The target was an isochorismatase-like domain-containing protein from Actinomycetota.

Target sequence: MTKTVNSSFYGEPDLDTWLRERGIDAVTVCGISTNHCCETTARMAGNLGYAVRFVLDATVAFDRRGPDGEVVPAETIRRVTAANLHDEFAAVVSTAEVLRPTASTLG

Starting binder: SIEDENYLYVFFRIEEIKNLAIVVDEKNLKEFLKKYLRVLEKVKNEKDPSEKLMKELIKELEKDFELEEIEEGEGYKIFRFRRKRQ

Every structure and every verdict on binding below came from computation, not measurement.

The binder mutation L29A was predicted to be tolerated. In the first helix, leucine had rested against target T28, R53 and V98, whereas alanine reached only T28. Binder E26 gained contacts with target A26 and R53, perhaps offsetting the loss. The starting binder remained the parent sequence, the best so far and the base for further mutations.

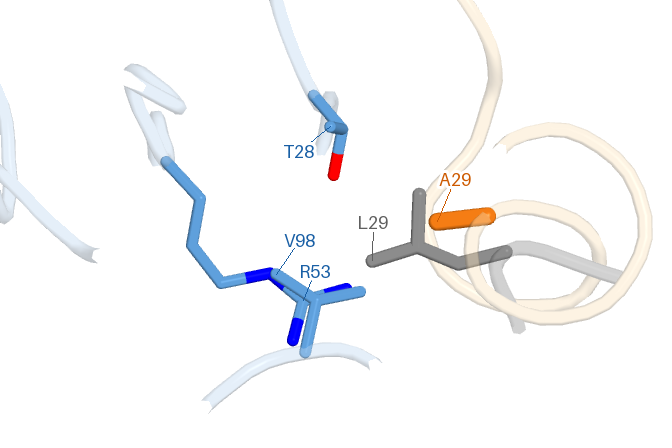
L29A beside target T28, R53 and V98, with the old side chain gray, the new one orange and target residues blue. These views use one predicted model apiece and draw its polar contacts as dashes; the description keeps to bonds found in a majority of the models.

V23Q was predicted to be severely damaging. Valine lay against target V27, in the binder's second strand, which paired with the target through backbone hydrogen bonds. With glutamine the binder shifted, and the bonds from binder L20 to target I32 and from binder I22 to target C30 disappeared. A longer, polar side chain probably fitted poorly on this hydrophobic face.

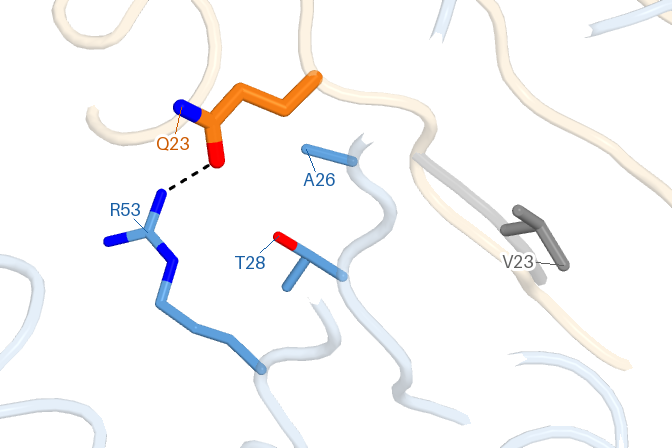
V23Q near target A26, T28 and R53, with the old binder laid onto the new pose.

For L53A, in the second helix, the prediction was damaging. Leucine had covered target I32, which alanine hardly reached. Binder Y36 also lost its hydrogen bonds to the backbone of target G31 and A58, suggesting that the leucine supported neighboring contacts too.

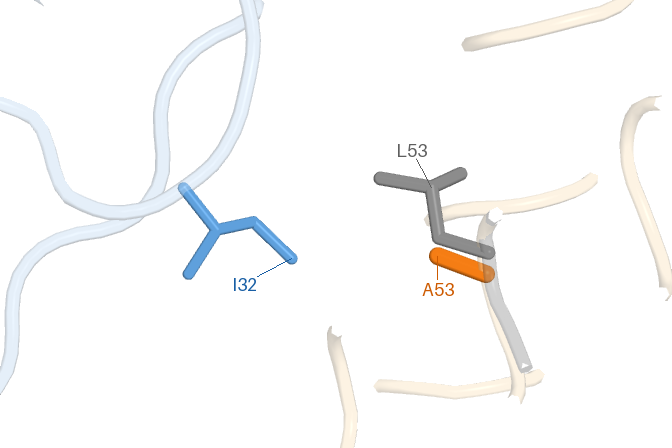
L53A next to target I32.

I22V was predicted to be tolerated. Valine, also branched and well suited to a strand, kept both the backbone hydrogen bond and the packing with target C30. The extra carbon of isoleucine apparently added little.

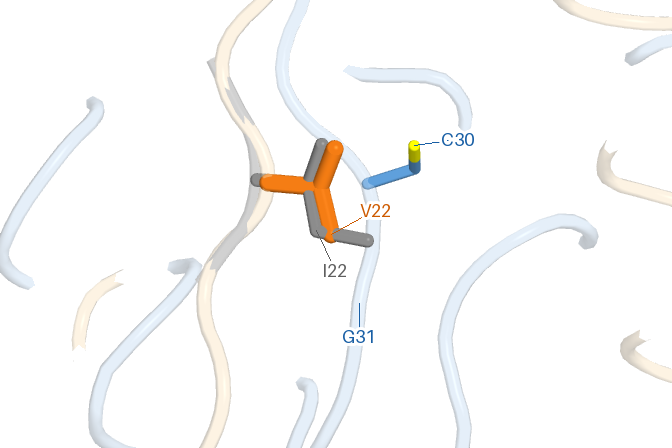
I22V alongside target C30 and G31.

Shortening a loop residue with E26D came out as tolerated in the prediction. Aspartate gave up glutamate's contact with target A26 and hydrogen bond to target T28, but held the salt bridge to target R53. Retaining the charge may have been enough.

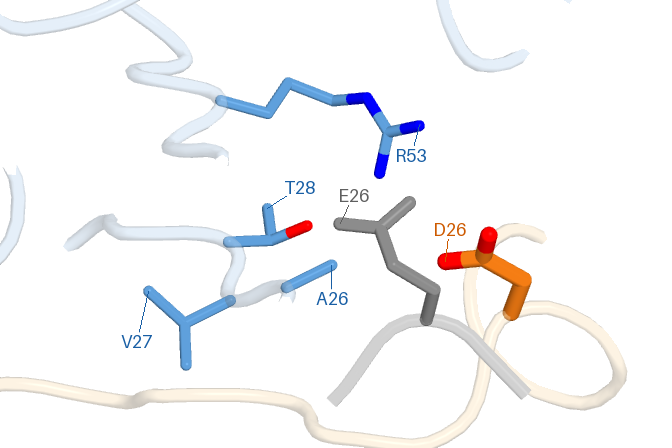
E26D with target A26, V27, T28 and R53.

A21R, in the second strand, was predicted to be highly damaging. Alanine had nestled against target C37 and C38. Arginine left that site, instead touching target C30 and hydrogen-bonding to its backbone. The original space was probably too tight for a long, charged side chain.

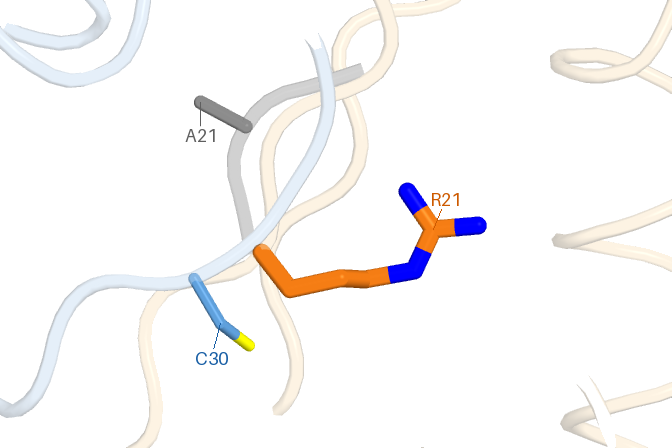
A21R near target C30, with the old binder laid onto the new pose.

The design combining L20A, K30M, Y36V and L37F was predicted to be damaging. Position 20 traded its backbone bond with target I32 for contacts with target C37 and C38. In the first helix, methionine lost lysine's hydrogen bond to target R100, valine lost tyrosine's bonds to target G31 and A58, and phenylalanine lost leucine's packing on target A58 and T95. No single mutation could be blamed.

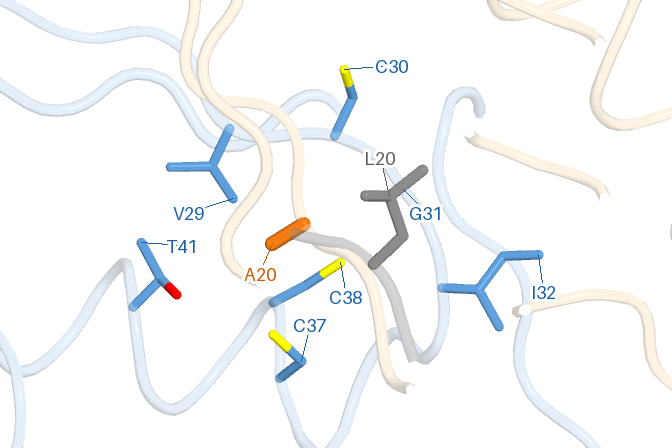
L20A among target V29, C30, G31, I32, C37, C38 and T41.

I22L was predicted to be tolerated. Leucine only grazed target T28 and V29, and the backbone bond and packing with target C30 were gone. The contacts did not explain why this cost so little.

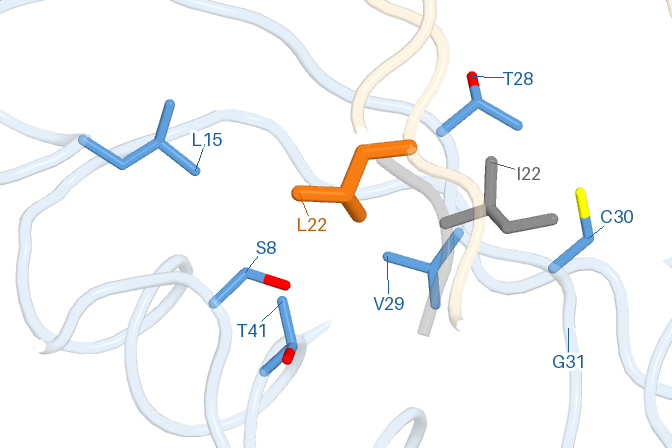
L22 replacing I22 (I22L), with target residues including T28, V29, C30 and G31.

An aromatic ring at the same position, I22Y, was also predicted to be tolerated. Tyrosine preserved both interactions with target C30 and additionally touched target G31. The site seemed to have room for varied side chains without rewarding extra bulk.

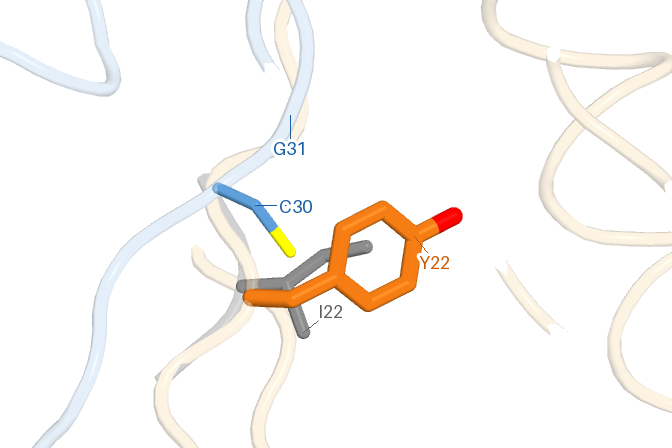
I22Y beside target C30 and G31.

Together, A21Q, L33Y, L40F and I78N were predicted to be severely damaging. Glutamine formed new hydrogen bonds to target S8 and T41, tyrosine formed one to target T95, and phenylalanine added target T59 to its neighbors. Meanwhile, asparagine in the fourth strand nearly lost isoleucine's contact with target W18. Crowding at position 21 would fit the A21R result, though it was not isolated here. More contacts did not mean better predicted binding.

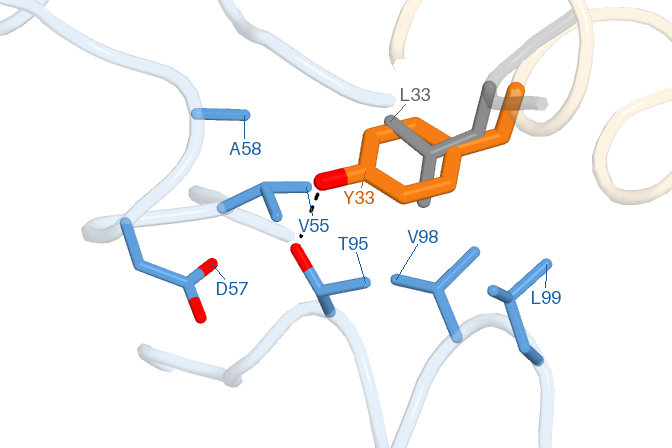
L33Y facing target V55, D57, A58, T95, V98 and L99.

The prediction for F11Y, L33A, Y36G and L40V was likewise severely damaging. Alanine kept only target V98 from leucine's patch of T95, V98 and L99, and glycine retained none of the contacts of binder Y36. Positions 11 and 40 held on to their partners. Stripping the first helix of large side chains was a plausible cause, and glycine also tends to destabilize helices.

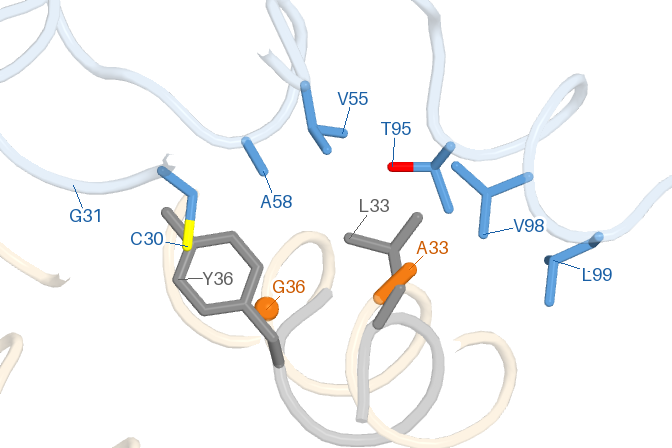
L33A and Y36G opposite target C30, G31, V55, A58, T95, V98 and L99.

Y9N, I22P, N45G and S50A were jointly predicted to be damaging. Asparagine still touched target W18, and positions 45 and 50 had little or no target contact before or after. The binder shifted, however, leaving P22 against target L19 and I24 and breaking the backbone bonds to target C30 and I32. Proline lacks an amide hydrogen and restricts the backbone, so it may have distorted the strand in a way the other replacements at 22 did not.

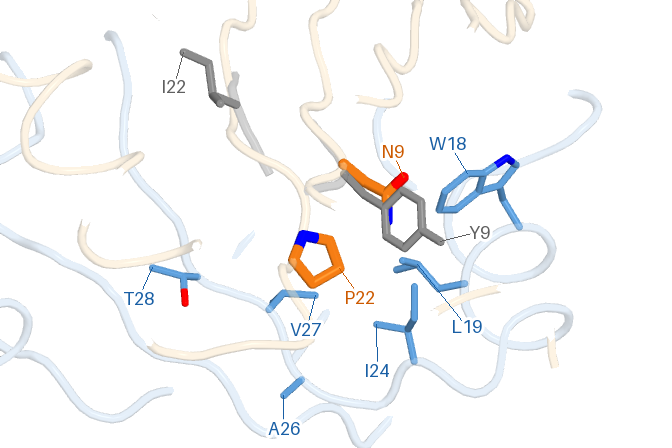
I22P and Y9N near target W18, L19, I24, A26, V27 and T28, with the old binder laid onto the new pose.

I78K was predicted to be advantageous. Lysine kept isoleucine's packing on target W18 and added a hydrogen bond to the backbone of target D14, although binder E71 lost its bond to target W18. Lysine's hydrocarbon stem can lie along a ring while its amino group reaches a carbonyl, which may explain the gain. This design became the parent sequence.

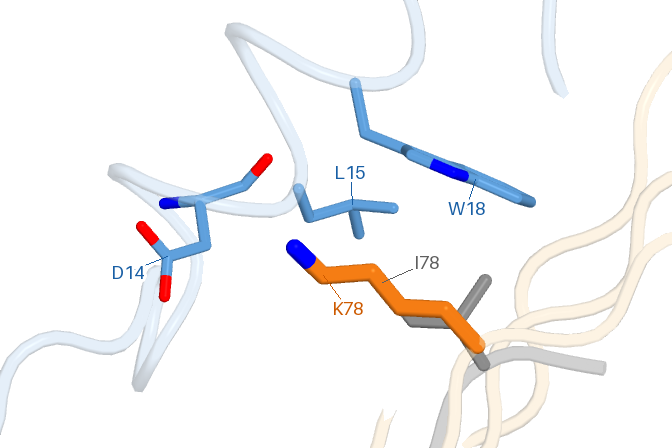
I78K with target D14, L15 and W18.

Against that parent sequence, R13M, K18T, V23L and E71D were predicted to be damaging. Threonine lost the loop lysine's backbone bond with target S33 and its contact with target F62, while leucine scarcely touched valine's partner, target V27. Methionine moved from target Y10 toward N6, S7, S8 and C37, and position 71 stayed peripheral. Looser contact at both ends of the second strand may have been responsible.

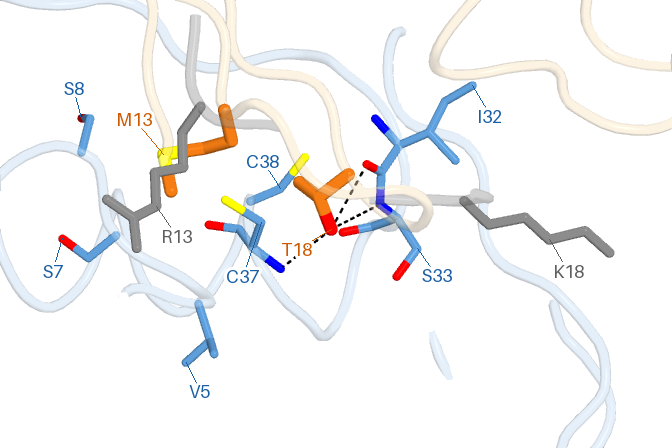
R13M and K18T with target V5, S7, S8, I32, S33, C37 and C38.

The set I2G, E3D, Y7E and D25S was predicted to be advantageous. Binder positions 2 and 7 made no lasting target contact before or after, D3 just brushed target R22, and S25 lay against target I24 as aspartate had. These small differences did not account for the gain. All four mutations were carried into the new parent sequence.

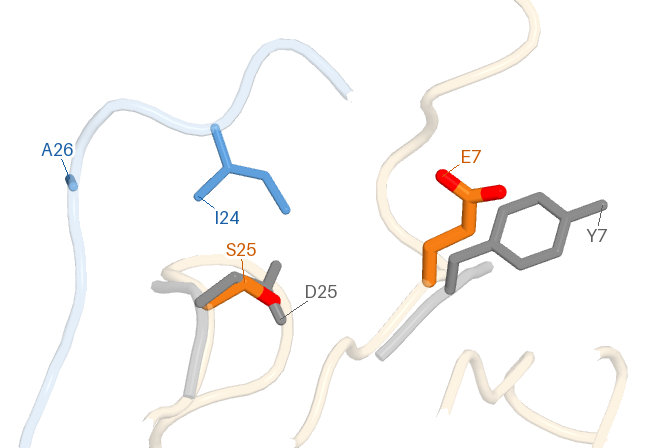
D25S and Y7E, with target I24 and A26.

L29F, L33R, Y36A and P49R were predicted to be severely damaging, and no reliable binding arrangement emerged. In the parent sequence, the two leucines had shared target V98, Y36 had packed on target C30 and A58, and P49 had touched target I32. Adding charge to these largely hydrophobic contacts while removing the tyrosine ring was probably too disruptive.

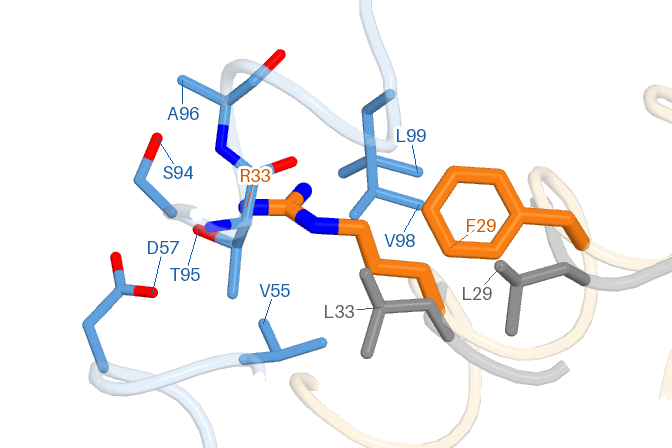
L29F and L33R near target V55, T95, V98 and L99, with the variant laid onto the earlier design's pose.

Combining V10Q, E15D, L29V and K30G was predicted to be strongly damaging. Lysine had packed on target V98 and L99 and hydrogen-bonded to target T102 and the backbone of R100, whereas glycine barely reached L99. V29 lost target R53, D15 touched target T4, and position 10 stayed off the interface. Since L29A had been tolerated, K30G was a reasonable suspect, though it was never tested alone.

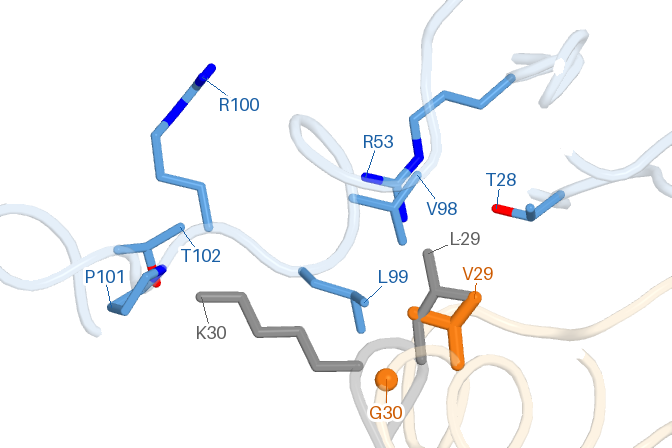
L29V and K30G beside target T28, R53, V98, L99, R100, P101 and T102.

E71I, in the third strand, was predicted to be tolerated. Glutamate and isoleucine both merely skimmed target W18, so the charge probably mattered little there.

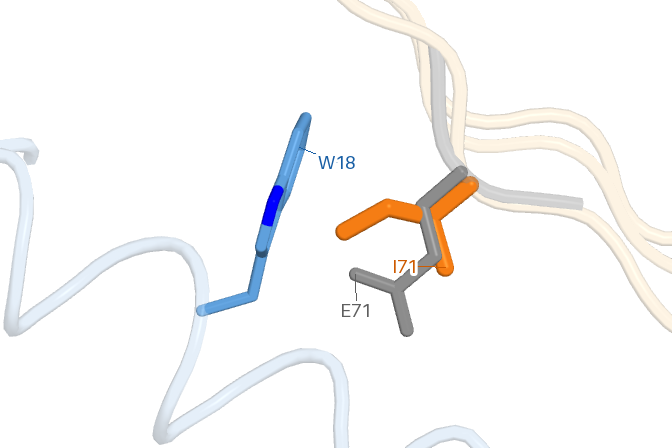
E71I near target W18.

The loop mutation N45K was predicted to be tolerated, with no real change from the parent sequence. Neither side chain made steady contact with the target, which likely explained the indifference.

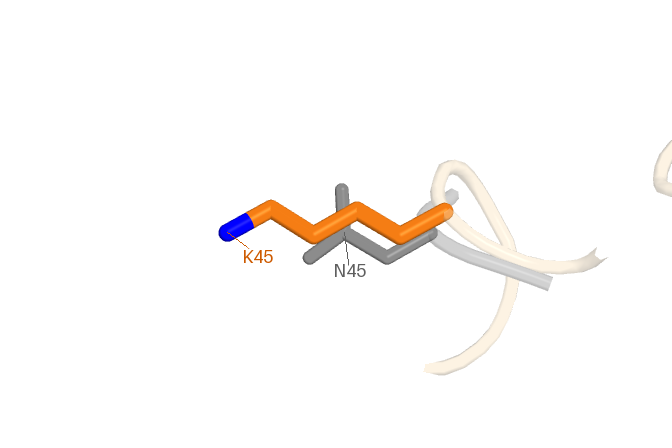
N45K, with no target residue close enough to be drawn.

The best design overall carried I2G, E3D, Y7E, D25S and I78K. It had a confidently modelled interface and was predicted to bind far better than the starting binder.

Final binder: SGDDENELYVFFRIEEIKNLAIVVSEKNLKEFLKKYLRVLEKVKNEKDPSEKLMKELIKELEKDFELEEIEEGEGYKKFRFRRKRQ

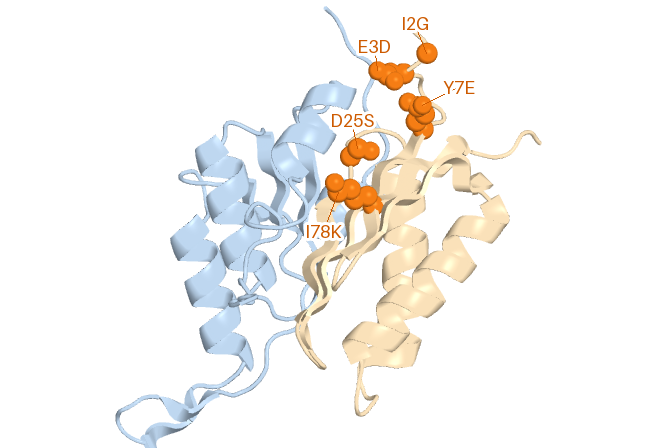
The final complex, with the target pale blue, the binder pale orange and side chains that differ from the start as orange spheres.

The predictions favored a binder strand whose positions 20, 22 and 24 paired with the backbone of target I32, C30 and T28. Along it, they favored a small residue at 21 against target C37 and valine at 23 against target V27, while position 22 accepted valine, leucine or tyrosine. They also favored leucine at 53 over target I32 and lysine at 78 along target W18. Either acidic residue served at 26, opposite target R53.

In the first helix, the better designs kept L33 against target T95, V98 and L99, Y36 against target C30 and A58, and K30 reaching target R100. That support came from combined mutations and was less certain position by position. Binder positions 29, 45 and 71 allowed some change. The predictions argued against long polar side chains at 21 or 23, shrinking L53 and, more tentatively, proline in the pairing strand or glycine on the helix's binding face.